The binder covers a loop-rich surface, with a few strand residues, on a twin-arginine translocation signal domain-containing protein from Actinomycetes. This patch mixes aromatic rings, glycines and charged side chains.

Target sequence: MDRRDVLRLSAAAGAASALTLQGVSFAHAEERAGRGVGGEESRTVRGRLPNGAPDFVHLPVEVPRGVRELAVSYSYDRPAVPSGTPGNALDIGIFDERGTAAGGRGFRGWSGGFRTEFAISAERATPGYLPGPVRPGAWHVVLGPYTVAPQGMEYEVTVTLRYGKQGPSPAPAYPPERA

The starting binder is an antibody Fv: VH: EVKLHQSGAELVNPGASVKISCKAPGYISIFYATEWVKQRPGHGLEWIGEILPVNGKTNYNEKFKDKATFTADTSSNTAYMQLSSLTSDDSAVYYCAKQPFRYWGQGTTVTVSS VL: DIELTQSPSSMYASLGERVTITCKASQDISSYLNWFQQKPGKSPKTLIYHSTQLMDGVPSRFSGSGSGQDYSLIISSLEFEDMGIYYCLQYNSLPYTFGGGTKLELK

Modelled complex:
């Protein structure tokens, strides 16, 4: 019998298991940054989580130079379930280039299913998220399957990068160094 | 079933300070901002502000920025609100909430004696 | 600050009646609106989140609708236990703001 064991559990200082999904890459990022180009790029990733999905599902996002604002939106299906059976509920958050340790410097925010989108820039962020620089590197959009219906969960995540000059950050804007 | 637990009722003198606690289960206590809300008869519900426990980031309603101070202790899964320079206008029920208002605490009554 | 105007401020209704409570925002809040019920001596209880989504355990006679600036809470058939004060809240933008409340009383 095949196991639904996904790949590996994170061994970092985090308190929960994780699954890493296929990453999101943006084309022409270095050329855009070098030319000071405006505009935006969007990429959408779709997937499915089985009943019993891990506590955290990582979607790596390669963030290039020159990004002024990073925005994420998501949706997931909510098929009908019998009374007393938990339906689909999916939380979302994001870690920046500084890493994915729970409580670590890279944490930029988290929201439950009460939001369907968030954005981060140097000068402002959606409530529940931390304003501050959008630096190049490997960011992680993290899905938190709070409950998954017996039928499983189909999800869609859209990452939008808006290029341009970053404004000043509010003080204190960037998460402090760990003591 | 997530439950937020607040510290008990306070009877305090004018000019004093009081510190109210809000405890939540681990993951919820760390990643979700703790919202603080004031309720007085005749004044409805007012958002005081929030703290993100994982890194201590705060956002205050300007109305309360000189009244309330938020802290959090992630090792104990507890967020705190301190109210300073208490007057009779500070007599109210204070709630904590999370996500941002999916989970509510039971409330803490603060009574400032005359 | 985003102002939320609830209507009516109070009302009387009979058991079995359909009740509609409205909440109008001073600007677009992109459906980031919750509805709460508060009974005397109790903490608020979230009924509806994100304008239309029913919290688990909330009776199906409650529903929410609306978008942009205009939102409604609907009780399809009033029950005795539905008496209390109803509040809306926007969480689109800081500071978060509440409506002034709607007191629902039995006729």

Numbering runs sequentially along each chain rather than following an antibody scheme; residues marked VH or VL are the binder's. All structures and binding effects here are computed, and none is an experimental measurement. Each candidate is compared with the baseline, the best design so far.

## Candidate 1: VL Y32R

Q: VL Tyr32 rests against target Arg115 and hydrogen-bonds to Thr116 and the backbone of Thr116 and Glu117. What does Y32R do?

A: Predicted binding is far weaker, and no reliable pose emerges. Arginine probably cannot reproduce tyrosine's hydrogen-bond geometry.

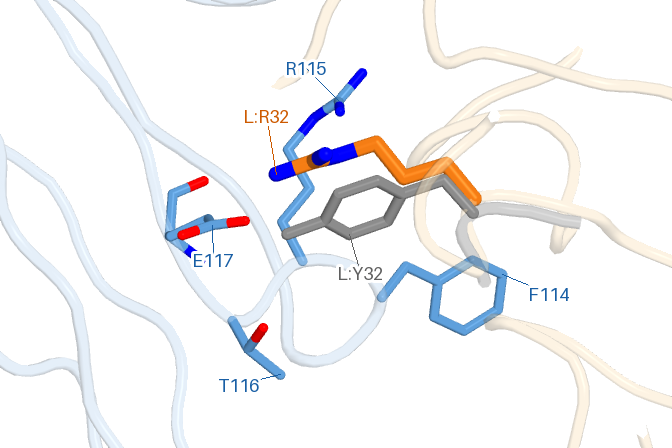
VL Y32R is overlaid on the earlier pose, with the old side chain gray, the new one orange and target Phe114 through Glu117 blue. Only one of the repeated predictions is pictured each time, with dashes for its possible hydrogen bonds; only those that persist from model to model count as bonds in the text.

## Candidate 2: VL Y96H

Q: VL Tyr96 hydrogen-bonds to target Arg115 and lies against Pro127. How does the smaller ring of Y96H fare?

A: It is computed to be highly unfavorable, leaving the binder's placement uncertain. Histidine may be too short to serve both partners.

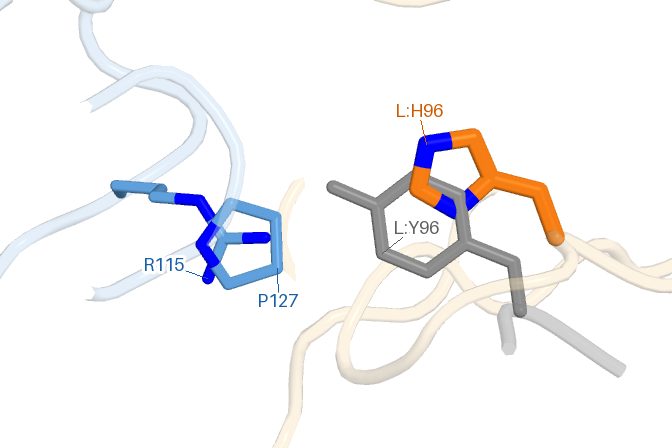
VL Y96H is shown with target Arg115 and Pro127.

## Candidate 3: VL Y49R

Q: VL Tyr49, in the framework, touches target Gly113 and Phe114. What follows from Y49R?

A: The edit is predicted to destabilize the complex. Arginine keeps both contacts and forms a salt bridge with target Asp91, but the binder shifts, losing contacts elsewhere with target Ser111, Gly112 and Glu117. That displacement may cost more than the bridge returns.

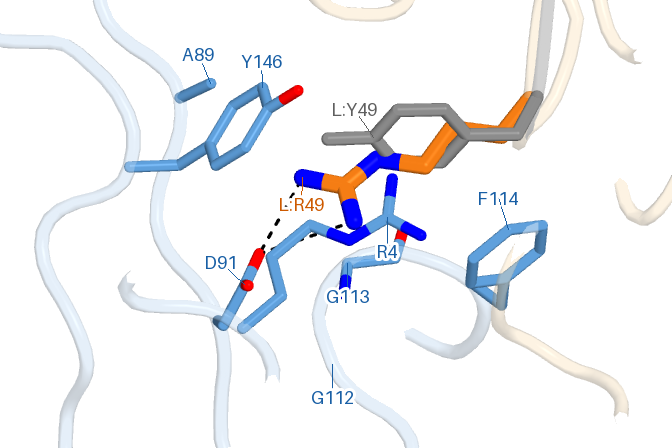
VL Y49R appears near target Asp91, Gly113 and Phe114, with the old binder overlaid on the new pose.

## Candidate 4: VL Y32D

Q: VL Tyr32 lies along positively charged target Arg115 while bonding to the neighboring backbone. What happens with the negative charge of Y32D?

A: Predicted binding is greatly reduced, with no dependable pose. Aspartate likely falls short of the backbone that tyrosine reaches, whatever its charge offers.

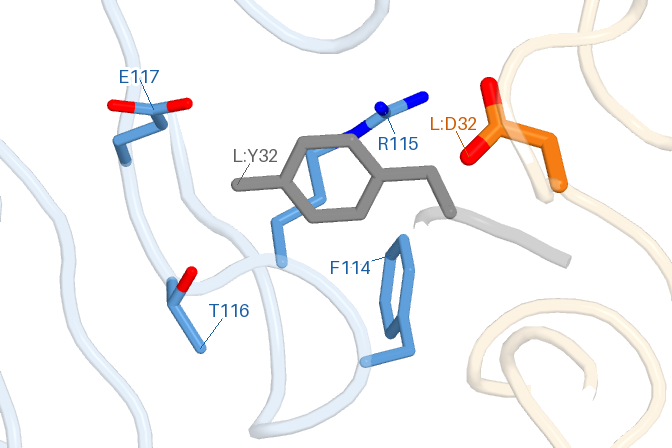
VL Y32D is drawn beside target Phe114 through Glu117.

## Candidate 5: VL L94G

Q: VL Leu94, in CDR-L3, sits against target Pro127. What is the effect of L94G?

A: It is predicted to diminish binding sharply, and the complex cannot be modelled with confidence. Glycine offers the proline no side chain and may also loosen the loop.

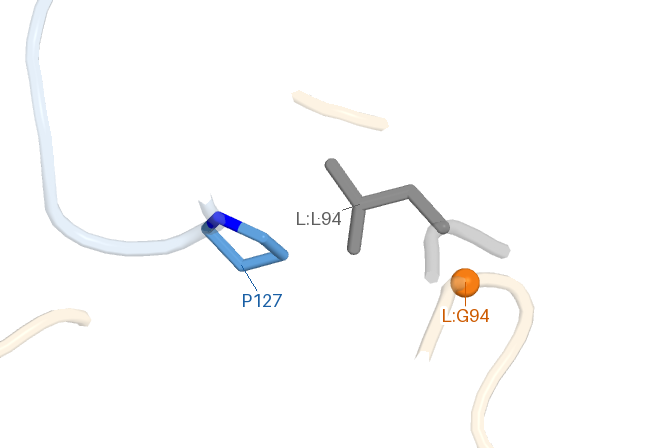
VL L94G is shown with target Pro127.

## Candidate 6: VL Y91R

Q: VL Tyr91 nestles against target Phe114 and Arg115, hydrogen-bonding to the former's backbone and, through its own backbone, to the latter. How does Y91R compare?

A: Predicted binding is much weaker, without a trustworthy pose. Losing the ring and placing a positive charge beside target Arg115 could both contribute.

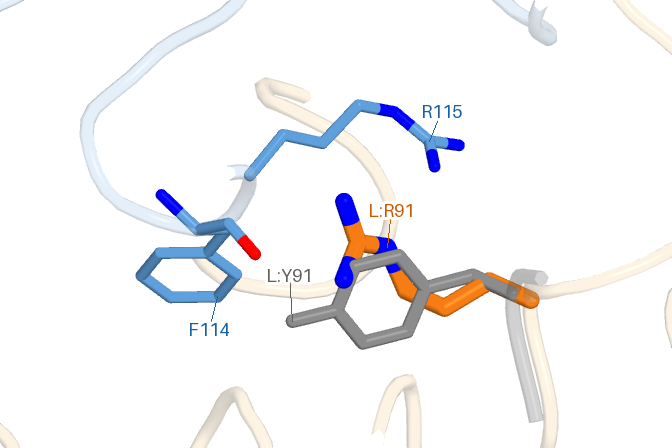
VL Y91R is overlaid on the earlier pose beside target Phe114 and Arg115.

## Candidate 7: VL Y96T

Q: VL Tyr96 engages target Arg115 and Pro127. What comes of Y96T, which carries a hydroxyl on a short side chain?

A: This is predicted to destabilize the complex severely, and no clear pose results. As with histidine, insufficient reach is a plausible cause.

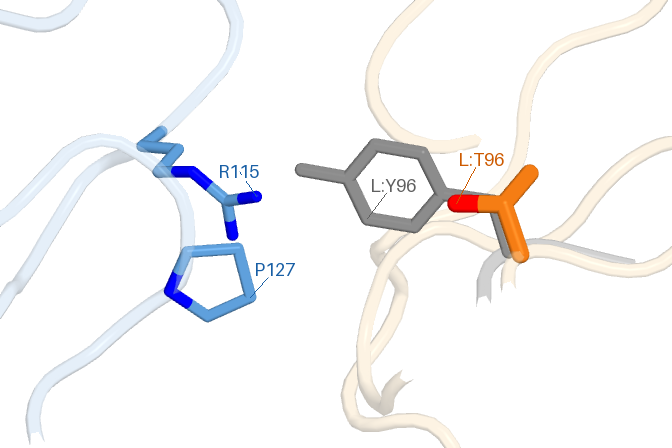
VL Y96T is overlaid on the earlier pose near target Arg115 and Pro127.

## Candidate 8: VL L94Y

Q: VL Leu94 makes a nonpolar contact with target Pro127. What does the larger side chain of L94Y do?

A: Predicted binding is stronger, and this candidate becomes the baseline. Tyrosine keeps the proline contact and hydrogen-bonds to the backbone of target Gly128. That bond probably outweighs VH Tyr32's lost contacts with target Trp110 and Ser111.

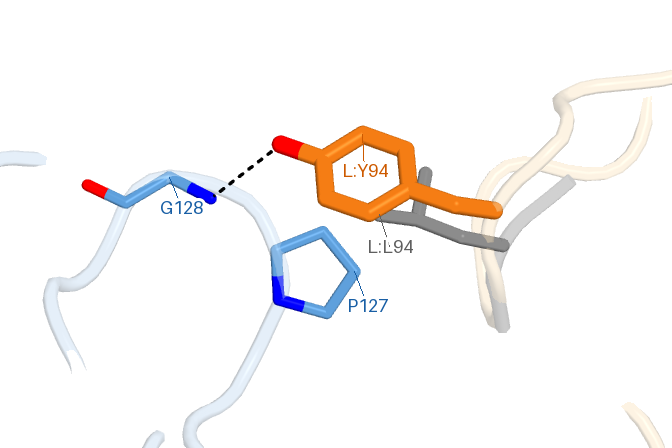
VL L94Y is shown with target Pro127 and Gly128.

## Candidate 9: VH G26A

Q: VH Gly26 only grazes target Asp5. What does a methyl group, added by G26A, do?

A: Predicted binding is essentially unchanged, so the baseline stays. Alanine brushes target Arg8, while VH Tyr27 loses its contacts with target Asp91 and Trp110. The contacts do not explain why this costs so little.

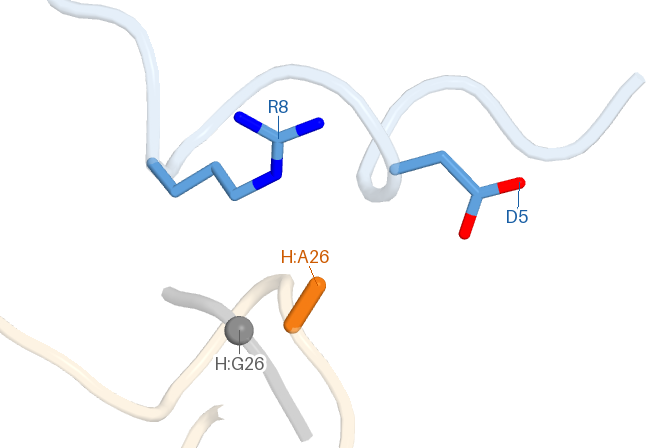
VH G26A is drawn with target Asp5 and Arg8.

## Candidate 10: VH K57R

Q: VH Lys57 leans on target Leu130. How does K57R fare?

A: It is computed to be about neutral and is not kept. Arginine, also long and positive, touches the same leucine and seems an equivalent partner, although VH Phe31 loses contact with target Ala102.

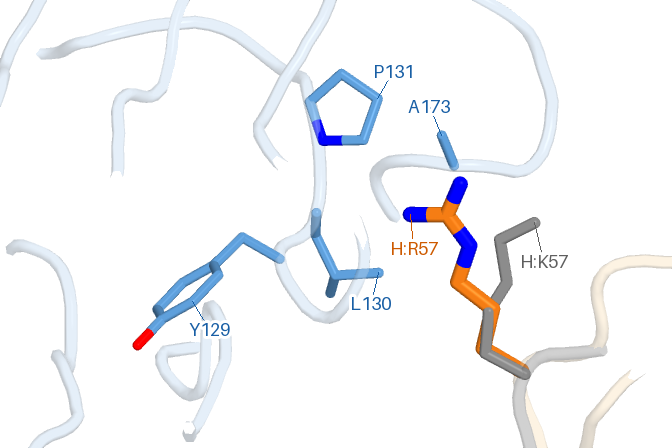
VH K57R appears near target Tyr129, Leu130 and Pro131.

## Candidate 11: VH V54L

Q: VH Val54, in CDR-H2, meets target Gly103 and Phe107. What follows when V54L adds a carbon?

A: The edit is predicted to boost binding and joins VL L94Y in the baseline. Leucine keeps both contacts and reaches target Ala102, which VH Phe31 releases, while VH Asn55 settles against target Phe107. Fuller coverage of this nonpolar patch is the likely benefit.

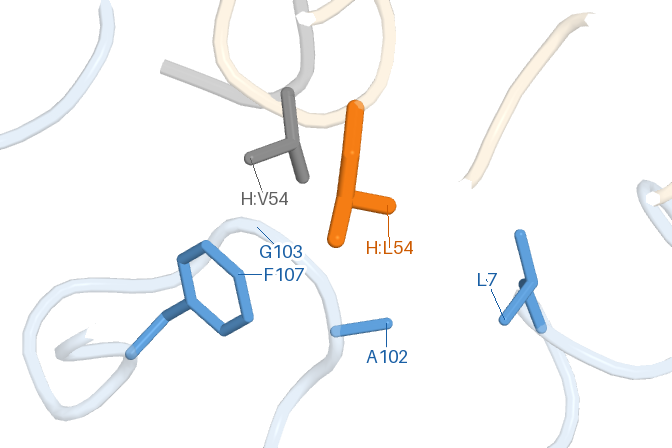
VH V54L is shown with target Leu7, Ala102, Gly103 and Phe107.

## Candidate 12: VH Y32H

Q: VH Tyr32 now touches and hydrogen-bonds to target Asp91. What does Y32H do?

A: Predicted binding is about the same, and tyrosine stays. Histidine preserves the hydrogen bond without the packing, suggesting that another polar ring suffices.

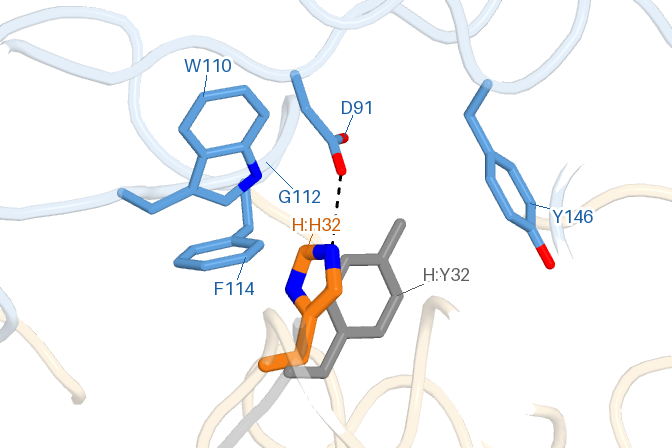
VH Y32H is drawn near target Asp91, Trp110 and Tyr146.

## Candidate 13: VL Y49V

Q: In this baseline, VL Tyr49 hydrogen-bonds to target Arg78 and touches Phe114. How does Y49V compare?

A: It leaves predicted binding roughly unchanged and is not adopted. Valine makes no lasting contact, while VL His50 and VL Tyr91 lose packing against target Thr116 and Arg115, respectively. This tolerance suggests that Y49R suffers from introducing arginine more than from removing tyrosine.

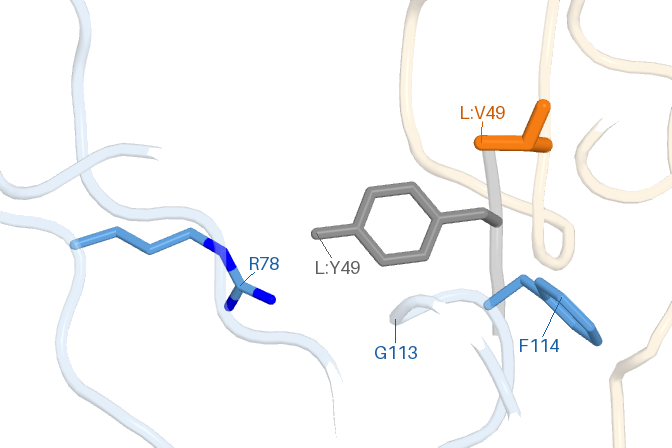
VL Y49V is shown with target Arg78, Gly113 and Phe114.

## Candidate 14: VH Y32K

Q: VH Tyr32 hydrogen-bonds to negatively charged target Asp91. What happens with the positive charge of Y32K?

A: The edit is computed to be unfavorable, although lysine forms a salt bridge with that aspartate. Immobilizing a flexible chain and stripping water from its charge may cost more than positioning tyrosine or histidine.

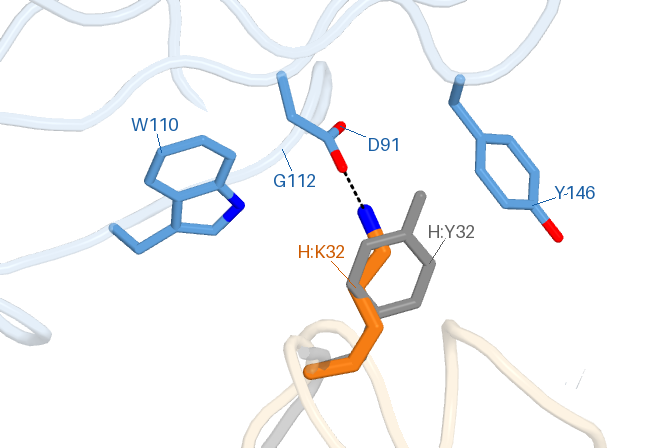
VH Y32K appears beside target Asp91, Trp110, Gly112 and Tyr146.

## Candidate 15: VH G56S

Q: VH Gly56 has no persistent contact with the target. What does G56S do?

A: Predicted binding is effectively unchanged, and glycine remains. Serine finds no stable partner on the target either, which probably explains the result.

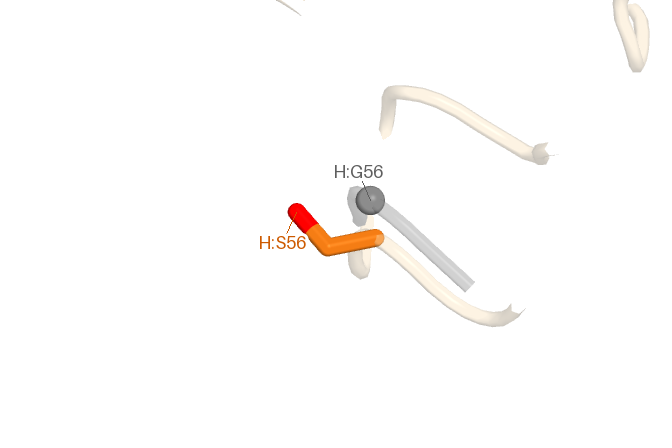
VH G56S is shown with no target residue close enough to draw.

## Candidate 16: VL Y32F

Q: VL Tyr32 contacts target Arg115 and hydrogen-bonds to the backbone of Thr116 and Glu117. What comes of Y32F, which keeps the ring without its hydroxyl?

A: Predicted binding is far weaker. Phenylalanine still rests on the arginine, but the backbone bonds vanish, and a new bond from VL His50 to target Thr116 does not compensate. Together with Y32R and Y32D, this points to a need for a precisely placed hydroxyl.

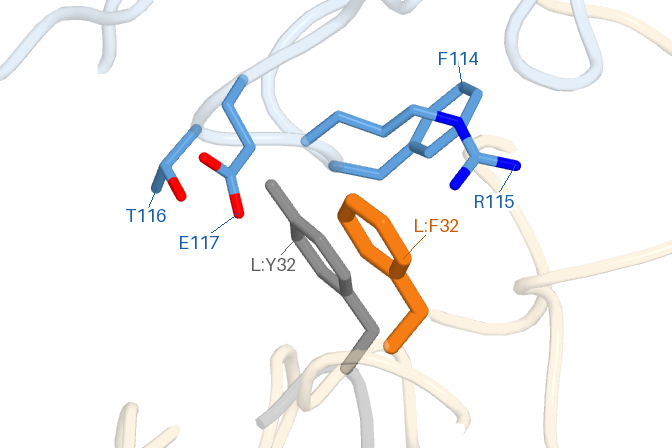
VL Y32F is drawn with target Phe114 through Glu117.

## What the target wants

The best design carries VL L94Y and VH V54L, and its predicted binding is much stronger than the starting design's.

Final sequence: VH: EVKLHQSGAELVNPGASVKISCKAPGYISIFYATEWVKQRPGHGLEWIGEILPLNGKTNYNEKFKDKATFTADTSSNTAYMQLSSLTSDDSAVYYCAKQPFRYWGQGTTVTVSS VL: DIELTQSPSSMYASLGERVTITCKASQDISSYLNWFQQKPGKSPKTLIYHSTQLMDGVPSRFSGSGSGQDYSLIISSLEFEDMGIYYCLQYNSYPYTFGGGTKLELK

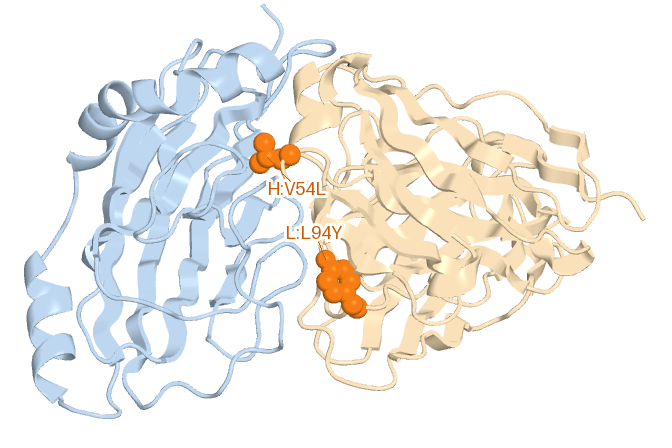
The final complex shows the target in pale blue and the binder in pale orange, with VL L94Y and VH V54L as orange spheres.

The predictions favor tyrosines at VL positions 32, 91 and 96, where rings and hydrogen bonds engage the target from Phe114 to Glu117 and at Pro127. They also favor side chains that keep existing contacts while reaching further: tyrosine at VL 94 for the target's Gly128 backbone, and leucine at VH 54 for its patch of Ala102, Gly103 and Phe107. Opposite target Asp91, VH 32 accepts either tyrosine or histidine.

VL 49 tolerates valine, and the modest edits at VH 26, 56 and 57 make little computed difference. The predictions argue against replacing the central VL tyrosines, stripping the side chain from VL 94, or trading a ring for a flexible positive residue near target Asp91, even when a salt bridge forms.